# Reading an antibody interface on a (2Fe-2S)-binding protein, trial by trial

The target is a (2Fe-2S)-binding protein from Campylobacterota; the sequence may be one domain of it.

Target sequence: MTMEEIGKLKSDYIVCECYEVTFGDILEAIDNGCDTIEAIVHETLASYGCELCQSRMIDNNKDREVHLDEILEYAKEKEYV

Starting antibody, heavy (H:) and light (L:) variable domains, each numbered sequentially from its first residue: VH: EVQLVESGAEVKKPGSSVKVSCKASGGTFGYDVISWVRQAPGQGLEWMGGILYFLGSANYAQKFQGRVTITADRSTSTVYMELSGLRSEDTAVYYCARMSPNKGGRGLDLWGRGTLVTVSS VL: QSVLTQPPSASGTPGQRVTISCSGSSSNIGSKPVYWYQQLPGTAPKLLIYRDNKRLSGVPDRFSGSKSGTSASLAISGLRSEDEADYYCATLLSSPLRQVFGGGTKLTVL

This is the structural model for those sequences.
């Protein structure tokens, strides 16, 4: 997903299915100081128990449209972190 | 299939500590999150903290920060909650409860039967 | 004091429909999923409803959840004597680990 497409996601879009972690949850964690994938996982449960949403490298079958690494890159570009 | 088995009731003196255990029976915790929720007599439910079982990372309610410690022992499939500096207000039933991947979203879908802790002199 | 406000009591007769409310704010109910728990006398709580309106497996369909704005509701249709219990709403704070419960509603079946 491109940075422009990520910017159009709604707050309630589910990024990680196992714990139903949303785009809004992840952005809130980043806004509160999470600046690594590990910090996001610990604060939101993103990718905890289901790794496919963590990165495109892990998502071999492309089952997810967007991943934590992409969202973190997007947030850094928009100066949330 | 899976049950949460809590340790037995305890009577404690003010100023002491209590350590309550929560064991998975009929399975393992895996990627569960184990929370501790207490209920004083005649009162509501109060979240104390929780632990990402696989990672061992714990989070605590601000009210209990500094007095509560939650740990996991993966060799025995057991989670512990230790509460220090006990006061009479800490008299309550202490529940362990889980969040599980692909079950109930982020709700607590399985609960122990509770451990009564009585703090009296 | 709970950030989620529930009426302390509710009542109904068998066969009636009762509704239990849960009031919050834009930072909790307005933006986070709502959960409902039943606590029968002398027992541990049990999850009924997750993600606002989804029933956990094994929960009778006469239990339903809904959400509008910053308020949520649990409805129980076809009220039965075994529904007499305490009912708690819950939601998440800024972290999914950090839960908050409403003060509870004691439902009496007359």
């Amino acid at each position: 997903m491109t940075m422009e497409e990520i910017g159009k996601l709604k707050s309630d879009y589910i990024v990680c299915e196992c714990y139903e972690v949303t785009f809004g949850d992840i952005l809130e964690a980043i806004d509160n100081g999470c600046d690594t994938i590990e910090a996001i996982v610990h604060e939101t449960l993103a990718s905890y128990g289901c790794e496919l949403c963590q990165s495109r490298m892990i998502d071999n079958n492309k089952d997810r449209e967007v991943h934590l690494d992409e969202i973190l890159e997007y947030a850094k570009e928009k100066e949330y972190v | 299939e899976v049950q949460l088995v809590e340790s037995g009731a305890e009577v404690k003196k003010p100023g002491s500590s209590v350590k309550v255990s929560c064991k998975a029976s009929g399975g393992t915790f895996g990627y569960d999150v184990i929370s501790w929720v207490r209920q004083a007599p005649g009162q509501g439910l109060e979240w104390m903290g929780g632990i990402l079982y696989f990672l061992g990372s714990a989070n605590y309610a601000q009210k209990f920060q500094g007095r509560v410690t939650i740990t996991a022992d993966r060799s025995t499939s057991t989670v512990y909650m230790e509460l220090s500096g006990l006061r009479s207000e800490d008299t309550a039933v202490y529940y362990c409860a889980r969040m599980s991947p692909n079950k109930g979203g982020r709700g607590l879908d399985l609960w122990g039967r509770g451990t009564l802790v009585t703090v009296s002199s | 004091q709970s950030v989620l406000t529930q009426p302390p009591s509710a009542s109904g007769t068998p066969g009636q429909r009762v509704t239990i409310s849960c009031s919050g704010s834009s930072s909790n109910i307005g933006s986070k999923p709502v959960y409902w728990y039943q606590q029968l006398p002398g027992t541990a709580p049990k999850l009924l409803i997750y993600r606002d309106n989804k029933r956990l497996s094994g929960v009778p369909d006469r239990f339903s959840g809904s959400k509008s704005g910053t308020s949520a509701s649990l409805a129980i249709s076809g009220l039965r004597s075994e529904d007499e219990a305490d009912y708690y709403c819950a939601t998440l704070l800024s972290s999914p680990l950090r839960q908050v419960f409403g003060g509870g509603t004691k439902l009496t079946v007359l």

The structures here, and every change in binding, are a computational model's predictions; none of it was observed in an experiment.

## Trial 1: H:Tyr53 and L:Lys32

Are lysine in place of H:Tyr53 and tyrosine in place of L:Lys32, made together, likely to hurt the interaction with the target?

Result: Yes, the pair is predicted to hurt it badly, so the baseline stays as it is. H:Tyr53, in CDR-H2, hydrogen-bonds through its backbone to target Tyr48. L:Lys32, in CDR-L1, forms salt bridges with target Asp25 and Glu28. With both substitutions, the model no longer places either residue with confidence. One likely factor is charge, since tyrosine cannot replace lysine's positive charge opposite two acids, but the trial does not separate the two changes.

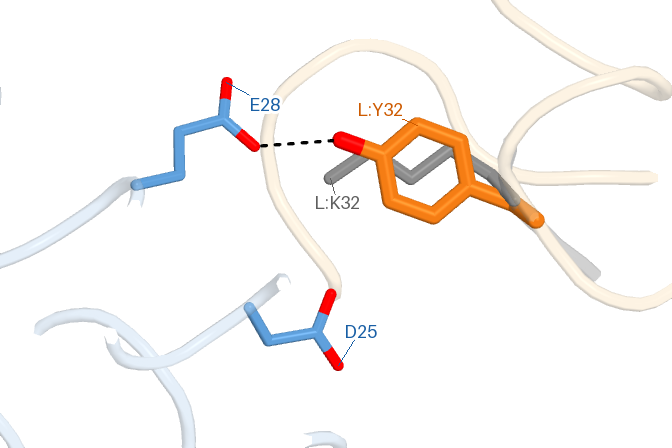
Tyrosine in place of L:Lys32, with the old side chain in gray, the new one in orange, and target Asp25 and Glu28 in blue. Here and below, any dashes link polar atoms that lie close in one sampled model; the description keeps to bonds found in a majority of the models.

## Trial 2: H:Pro101 and L:Arg51

Would one anticipate weaker binding than the baseline's from a variant with tryptophan in place of H:Pro101 and histidine in place of L:Arg51?

Result: Yes, weaker binding is predicted, and the baseline is kept. H:Pro101, in CDR-H3, packs against target Cys18 and Tyr19; tryptophan keeps both contacts and adds Gly49. L:Arg51, in CDR-L2, packs on target Ile14 and pairs with Glu20, whereas histidine only grazes Glu20. Elsewhere, H:Met99 loses its backbone hydrogen bond to target Tyr19. Tryptophan's bulk may be awkward here, though the histidine could equally be to blame.

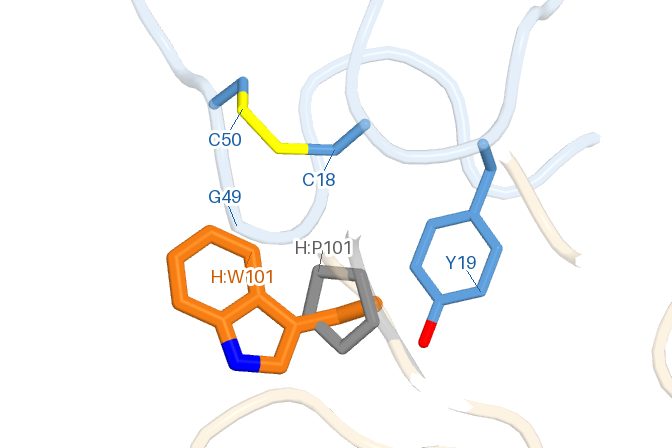
Tryptophan in place of H:Pro101, shown with target Cys18, Tyr19, Gly49 and Cys50.

## Trial 3: H:Leu55 and L:Leu97

True or false: with valine in place of H:Leu55 and phenylalanine in place of L:Leu97, the antibody binds the target less tightly than the baseline does.

Result: False; predicted binding is roughly equal, and the baseline does not change. In CDR-H2, H:Leu55 packs on target His42 and Tyr48, while the shorter valine makes only slight contact with them. In CDR-L3, phenylalanine still packs on target Leu45, as leucine did. H:Ser57 loses a hydrogen bond to target His42, but H:Leu52 now packs there. These small losses and gains may simply offset each other.

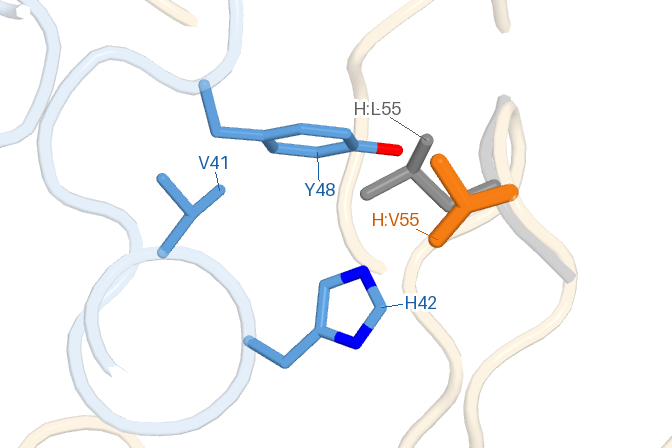
Valine in place of H:Leu55, near target Val41, His42 and Tyr48.

## Trial 4: H:Val33 and H:Ser100

If glycine replaced H:Val33 and threonine replaced H:Ser100, would the antibody lose grip on the target?

Result: Yes, its grip is predicted to loosen, and the baseline stands. H:Val33, in CDR-H1, packs on target Leu45 and Tyr48; glycine gives up both contacts. At position 100, in CDR-H3, both serine and threonine make only marginal contact. Several hydrogen bonds elsewhere disappear, including the one from H:Asp32's backbone to target Tyr48, while a few new contacts form. Glycine's lack of a side chain is a plausible cause, but the threonine is not ruled out.

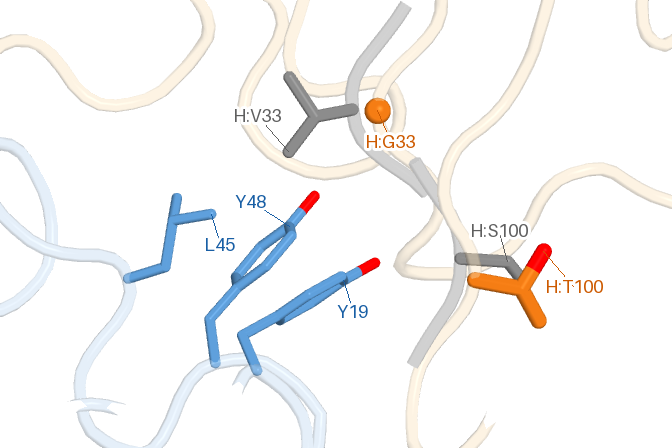
Glycine in place of H:Val33 and threonine in place of H:Ser100, with target Tyr19, Leu45 and Tyr48.

## Trial 5: L:Pro96

If isoleucine were put in place of L:Pro96, would binding to the target suffer?

Result: No, it is predicted to hold about steady, and the baseline is retained. L:Pro96, in CDR-L3, packs on target Thr44 and Leu45. Isoleucine keeps Thr44 but not Leu45, and the neighboring L:Ser95 loses its side-chain hydrogen bond to the backbone of target Glu43. The site seems to tolerate this exchange of one nonpolar residue for another.

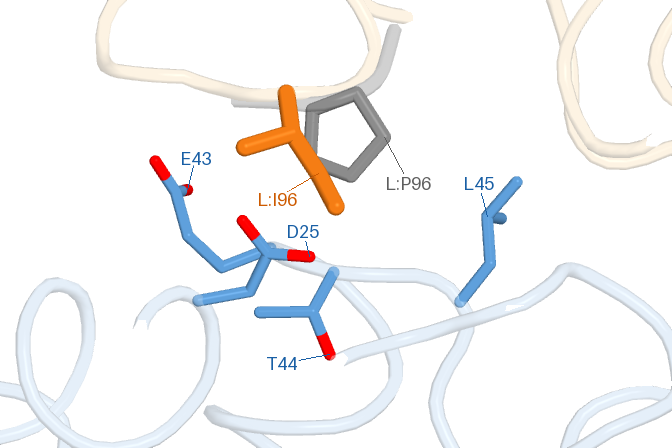
Isoleucine in place of L:Pro96, beside target Asp25, Glu43, Thr44 and Leu45.

## Trial 6: H:Ser100 and H:Pro101

Could isoleucine in place of H:Ser100, together with glutamate in place of H:Pro101, be expected to harm the interaction?

Result: Yes, the prediction is weaker binding, so neither substitution is carried forward. These CDR-H3 neighbors begin with a marginal contact to target Tyr19 from serine and packing on Cys18 and Tyr19 from proline. Afterward, the model cannot settle where either residue sits. Glutamate swaps a compact, nonpolar side chain for a longer, charged one, which may not suit this spot. The isoleucine's share remains unknown.

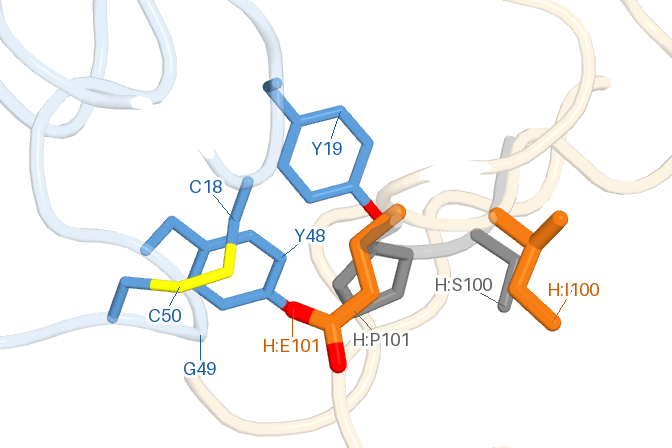
Glutamate in place of H:Pro101 and isoleucine in place of H:Ser100, with target Cys18, Tyr19, Tyr48, Gly49 and Cys50.

## Trial 7: H:Arg106 and L:Arg51

Would a variant with tyrosine in place of H:Arg106 and threonine in place of L:Arg51 be expected to bind less well than the baseline?

Result: No, comparable binding is predicted, and the baseline remains. H:Arg106, in CDR-H3, has a salt bridge with target Asp25 and side-chain hydrogen bonds to the backbone of Tyr19 and Glu20. Tyrosine instead packs on Tyr19 and Leu45 and hydrogen-bonds to the backbone of Thr44. L:Thr51 keeps a hydrogen bond to target Glu20, and L:Lys54 gains a salt bridge there. The new contacts may compensate for the lost ones.

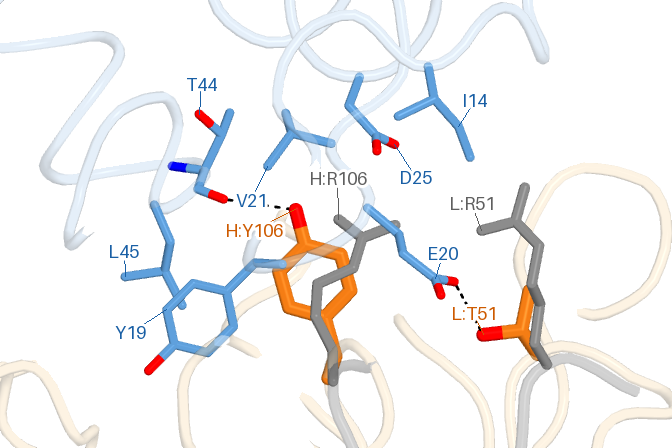
Tyrosine in place of H:Arg106 and threonine in place of L:Arg51, with target Ile14, Tyr19, Glu20, Val21, Asp25, Thr44 and Leu45.

## Trial 8: H:Tyr31 and H:Ser100

True or false: phenylalanine in place of H:Tyr31 plus aspartate in place of H:Ser100 gives weaker binding than the baseline.

Result: True; binding is predicted to be far weaker, and the baseline is unchanged. H:Tyr31, in CDR-H1, packs on target Tyr48 and Gly49 and hydrogen-bonds through its backbone to Tyr19. In the variant, neither new residue has a reliable modelled position. Phenylalanine keeps the aromatic ring, so the negative charge of aspartate, close to an acidic stretch of the target, is one suspect. The pair leaves that unproven.

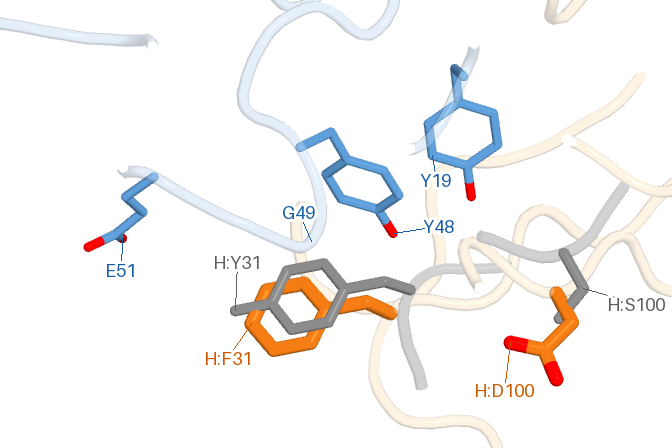
Phenylalanine in place of H:Tyr31 and aspartate in place of H:Ser100, near target Tyr19, Tyr48, Gly49 and Glu51.

## Trial 9: H:Tyr31 and H:Pro101

If serine replaced H:Tyr31 and lysine replaced H:Pro101, would the grip on the target slacken?

Result: Yes, a looser grip is predicted, and the baseline holds its place. Serine retains the backbone hydrogen bond to target Tyr19 and packing on Tyr48, and its side chain hydrogen-bonds to the backbone of Gly49. Lysine packs on Tyr19 and Gly49 but loses Cys18. H:Met99 and L:Ser95 each lose a hydrogen bond, and L:Lys32 loses its salt bridge with target Asp25. Serine's smaller size and lysine's added charge are both possible reasons.

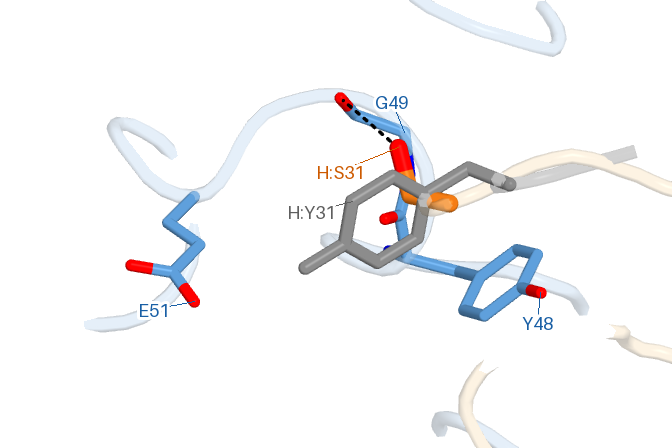
Serine in place of H:Tyr31, with target Tyr48, Gly49 and Glu51.

## Trial 10: H:Pro101

If arginine alone were put in place of H:Pro101, would binding suffer?

Result: Yes, binding is predicted to suffer, so proline stays in the baseline. Arginine still packs on target Tyr19 but no longer on Cys18. H:Met99 loses its backbone hydrogen bond to Tyr19, while H:Val33 gains one. With nothing else changed, the drop belongs to this substitution. A long, charged side chain probably fits this spot less well than compact proline.

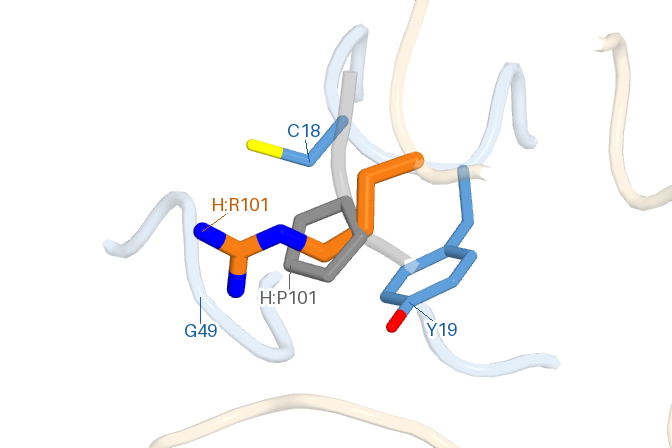
Arginine in place of H:Pro101, beside target Cys18, Tyr19 and Gly49.

## Trial 11: H:Asn102

Is methionine in place of H:Asn102 likely to damage the interaction?

Result: No, the interaction is predicted to stay about the same, and the baseline is not replaced. H:Asn102, in CDR-H3, shares a backbone-to-backbone hydrogen bond with target Cys18 and packs on it. Methionine does both and also packs on target Glu17. Since that hydrogen bond does not involve the side chain, its survival may explain the tolerance.

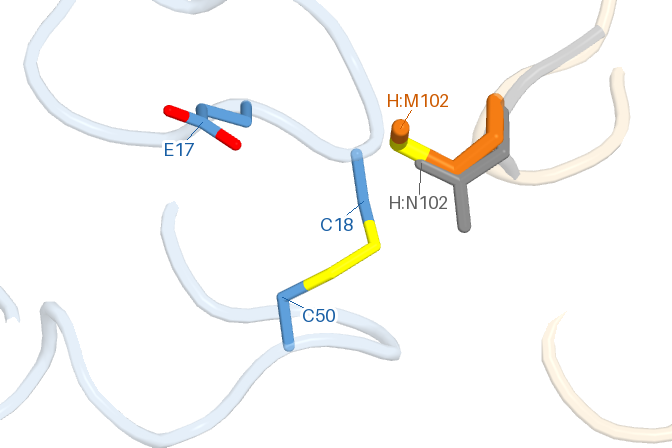
Methionine in place of H:Asn102, near target Glu17, Cys18 and Cys50.

## Trial 12: H:Arg106

Would one anticipate weaker binding than the baseline's with glutamine in place of H:Arg106?

Result: No; better binding is predicted, and this variant becomes the new baseline. Arginine's salt bridge with target Asp25 and its hydrogen bond to the backbone of Glu20 are gone. Glutamine's side chain keeps the bond to the backbone of Tyr19, adds one to the backbone of Thr44, and packs on Tyr19 and Leu45. A shorter, uncharged but still polar side chain may suit this mixed surface better.

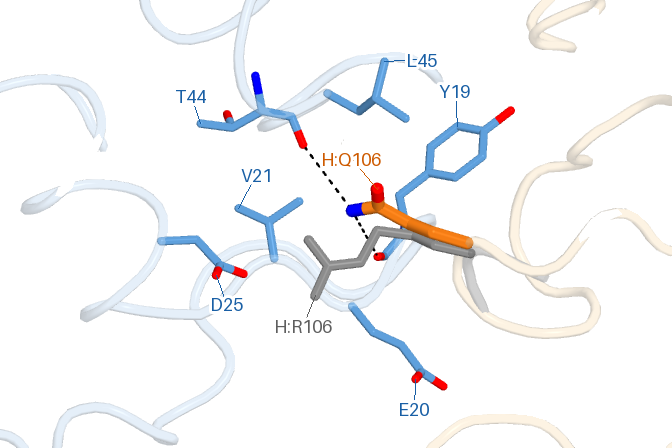
Glutamine in place of H:Arg106, with target Tyr19, Glu20, Val21, Asp25, Thr44 and Leu45.

## Trial 13: H:Leu52 and L:Tyr50

True or false: methionine in place of H:Leu52 and lysine in place of L:Tyr50 together make binding less tight than the baseline's.

Result: False; tighter binding is predicted, and both substitutions enter the baseline. H:Leu52, in CDR-H2, packs on target Leu45 and Tyr48; methionine keeps these and adds His42. L:Tyr50, a framework residue, only brushes target Glu20, while lysine forms a salt bridge with it. L:Arg51 gives up some packing on Glu20. Opposite charges meeting at Glu20 probably help, but the methionine may matter as much.

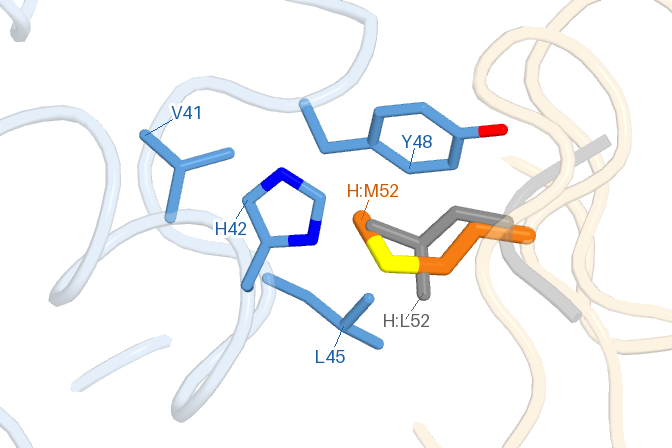
Methionine in place of H:Leu52, with target Val41, His42, Leu45 and Tyr48.

## Trial 14: H:Tyr31 and H:Ser57

If glycine replaced H:Tyr31 and threonine replaced H:Ser57, would the antibody's hold weaken?

Result: Yes, it is predicted to weaken greatly, and the baseline stays put. Glycine keeps the backbone hydrogen bond to target Tyr19 but loses all packing on Tyr48 and Gly49. Threonine, in CDR-H2, keeps serine's hydrogen bond to target His42 and adds packing. The missing tyrosine side chain is therefore the likelier cause, though the pair does not prove it.

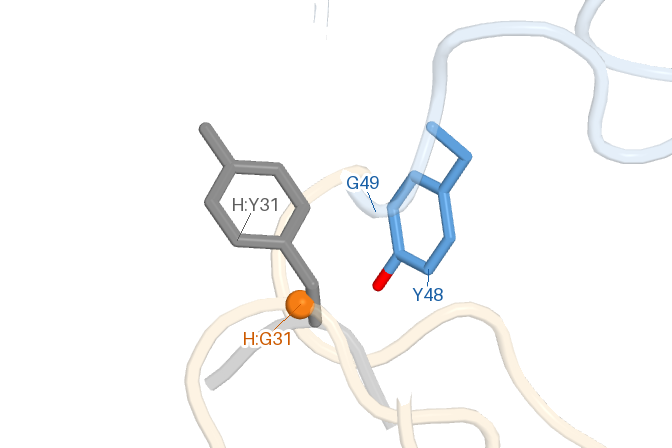
Glycine in place of H:Tyr31, near target Tyr48 and Gly49.

## Trial 15: H:Lys103

If glutamine were put in place of H:Lys103, would binding get worse?

Result: No, it is predicted to stay about level, and lysine remains in the baseline. Although this residue lies in CDR-H3, neither lysine nor glutamine makes a steady contact with the target. That absence probably explains why losing the positive charge changes little.

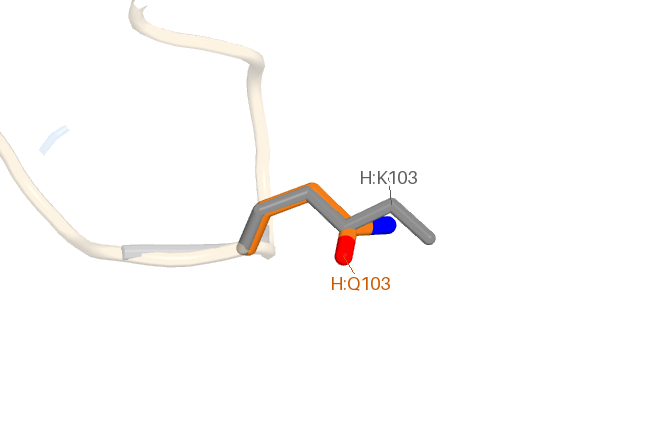
Glutamine in place of H:Lys103, where no target residue is close enough to be drawn.

## Trial 16: H:Gly30 and L:Ser95

Might serine in place of H:Gly30 and glycine in place of L:Ser95 be expected to hurt the interaction?

Result: No, the pair is predicted to help, and both substitutions join the baseline. Position 30, in CDR-H1, touches target Tyr48 only lightly before and after; position 95, in CDR-L3, does the same with target Glu43. H:Val33 even loses its packing on Tyr48. The contacts do not explain the gain, and the trial cannot assign it to either substitution.

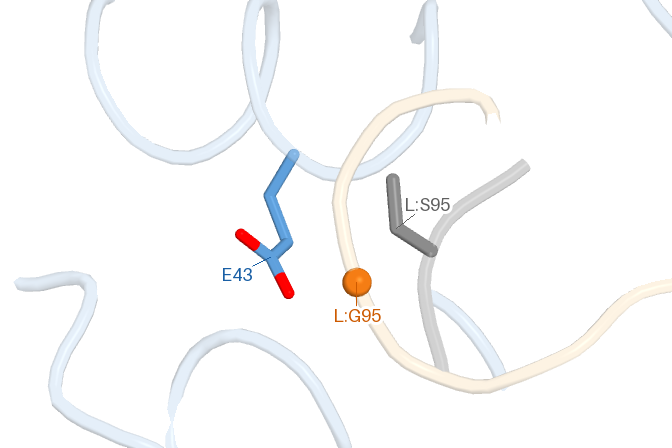
Glycine in place of L:Ser95, beside target Glu43.

## The best design

The baseline after Trial 16 is the best overall, and it is predicted to bind far better than the start. It carries H:Ser30, H:Met52, H:Gln106, L:Lys50 and L:Gly95.

Final design: VH: EVQLVESGAEVKKPGSSVKVSCKASGGTFSYDVISWVRQAPGQGLEWMGGIMYFLGSANYAQKFQGRVTITADRSTSTVYMELSGLRSEDTAVYYCARMSPNKGGQGLDLWGRGTLVTVSS VL: QSVLTQPPSASGTPGQRVTISCSGSSSNIGSKPVYWYQQLPGTAPKLLIKRDNKRLSGVPDRFSGSKSGTSASLAISGLRSEDEADYYCATLLSGPLRQVFGGGTKLTVL

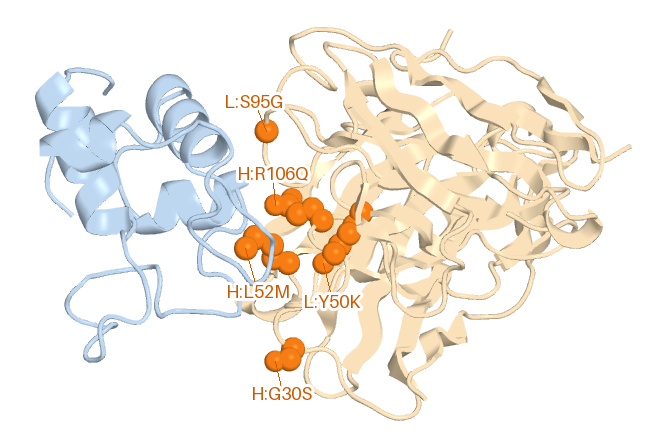
The whole final complex, with the target in pale blue, the antibody in pale orange, and side chains that differ from the start as orange spheres.

## What this target wants from a binder

The predictions favor a compact proline at H:101, against target Cys18 and Tyr19. Tryptophan, glutamate, lysine and arginine all do worse there, although only arginine was tried alone. They also favor keeping tyrosine at H:31, against Tyr48 and Gly49: phenylalanine, serine and glycine each appear in a weaker variant, always with a second change.

At H:106, an uncharged polar side chain that reaches the backbone of Tyr19 and Thr44 and packs on Leu45 is favored over arginine. This is the clearest single gain. Around Leu45, His42 and Tyr48, nonpolar side chains at H:33, H:52 and H:55 suit the surface. Methionine at H:52 looks promising but arrived with L:Lys50, and valine at H:55 seems tolerable.

On the light chain, positive charge suits the target's acids: L:Lys32 faces Asp25 and Glu28, while L:Lys50 and L:Arg51 face Glu20. Position 51 may have some freedom, since threonine held level in company with another change.

Backbone hydrogen bonds from H:31, H:32, H:53, H:54, H:99 and H:102 also support the modelled interface, so loop shape deserves as much care as side chains. L:96, H:102 and H:103 tolerate the single substitutions tried.

The predictions advise against bulky or charged residues at H:101 and against trimming H:31. Changes at H:100 call for caution, as all three appear in weaker pairs, but their own effect is unresolved.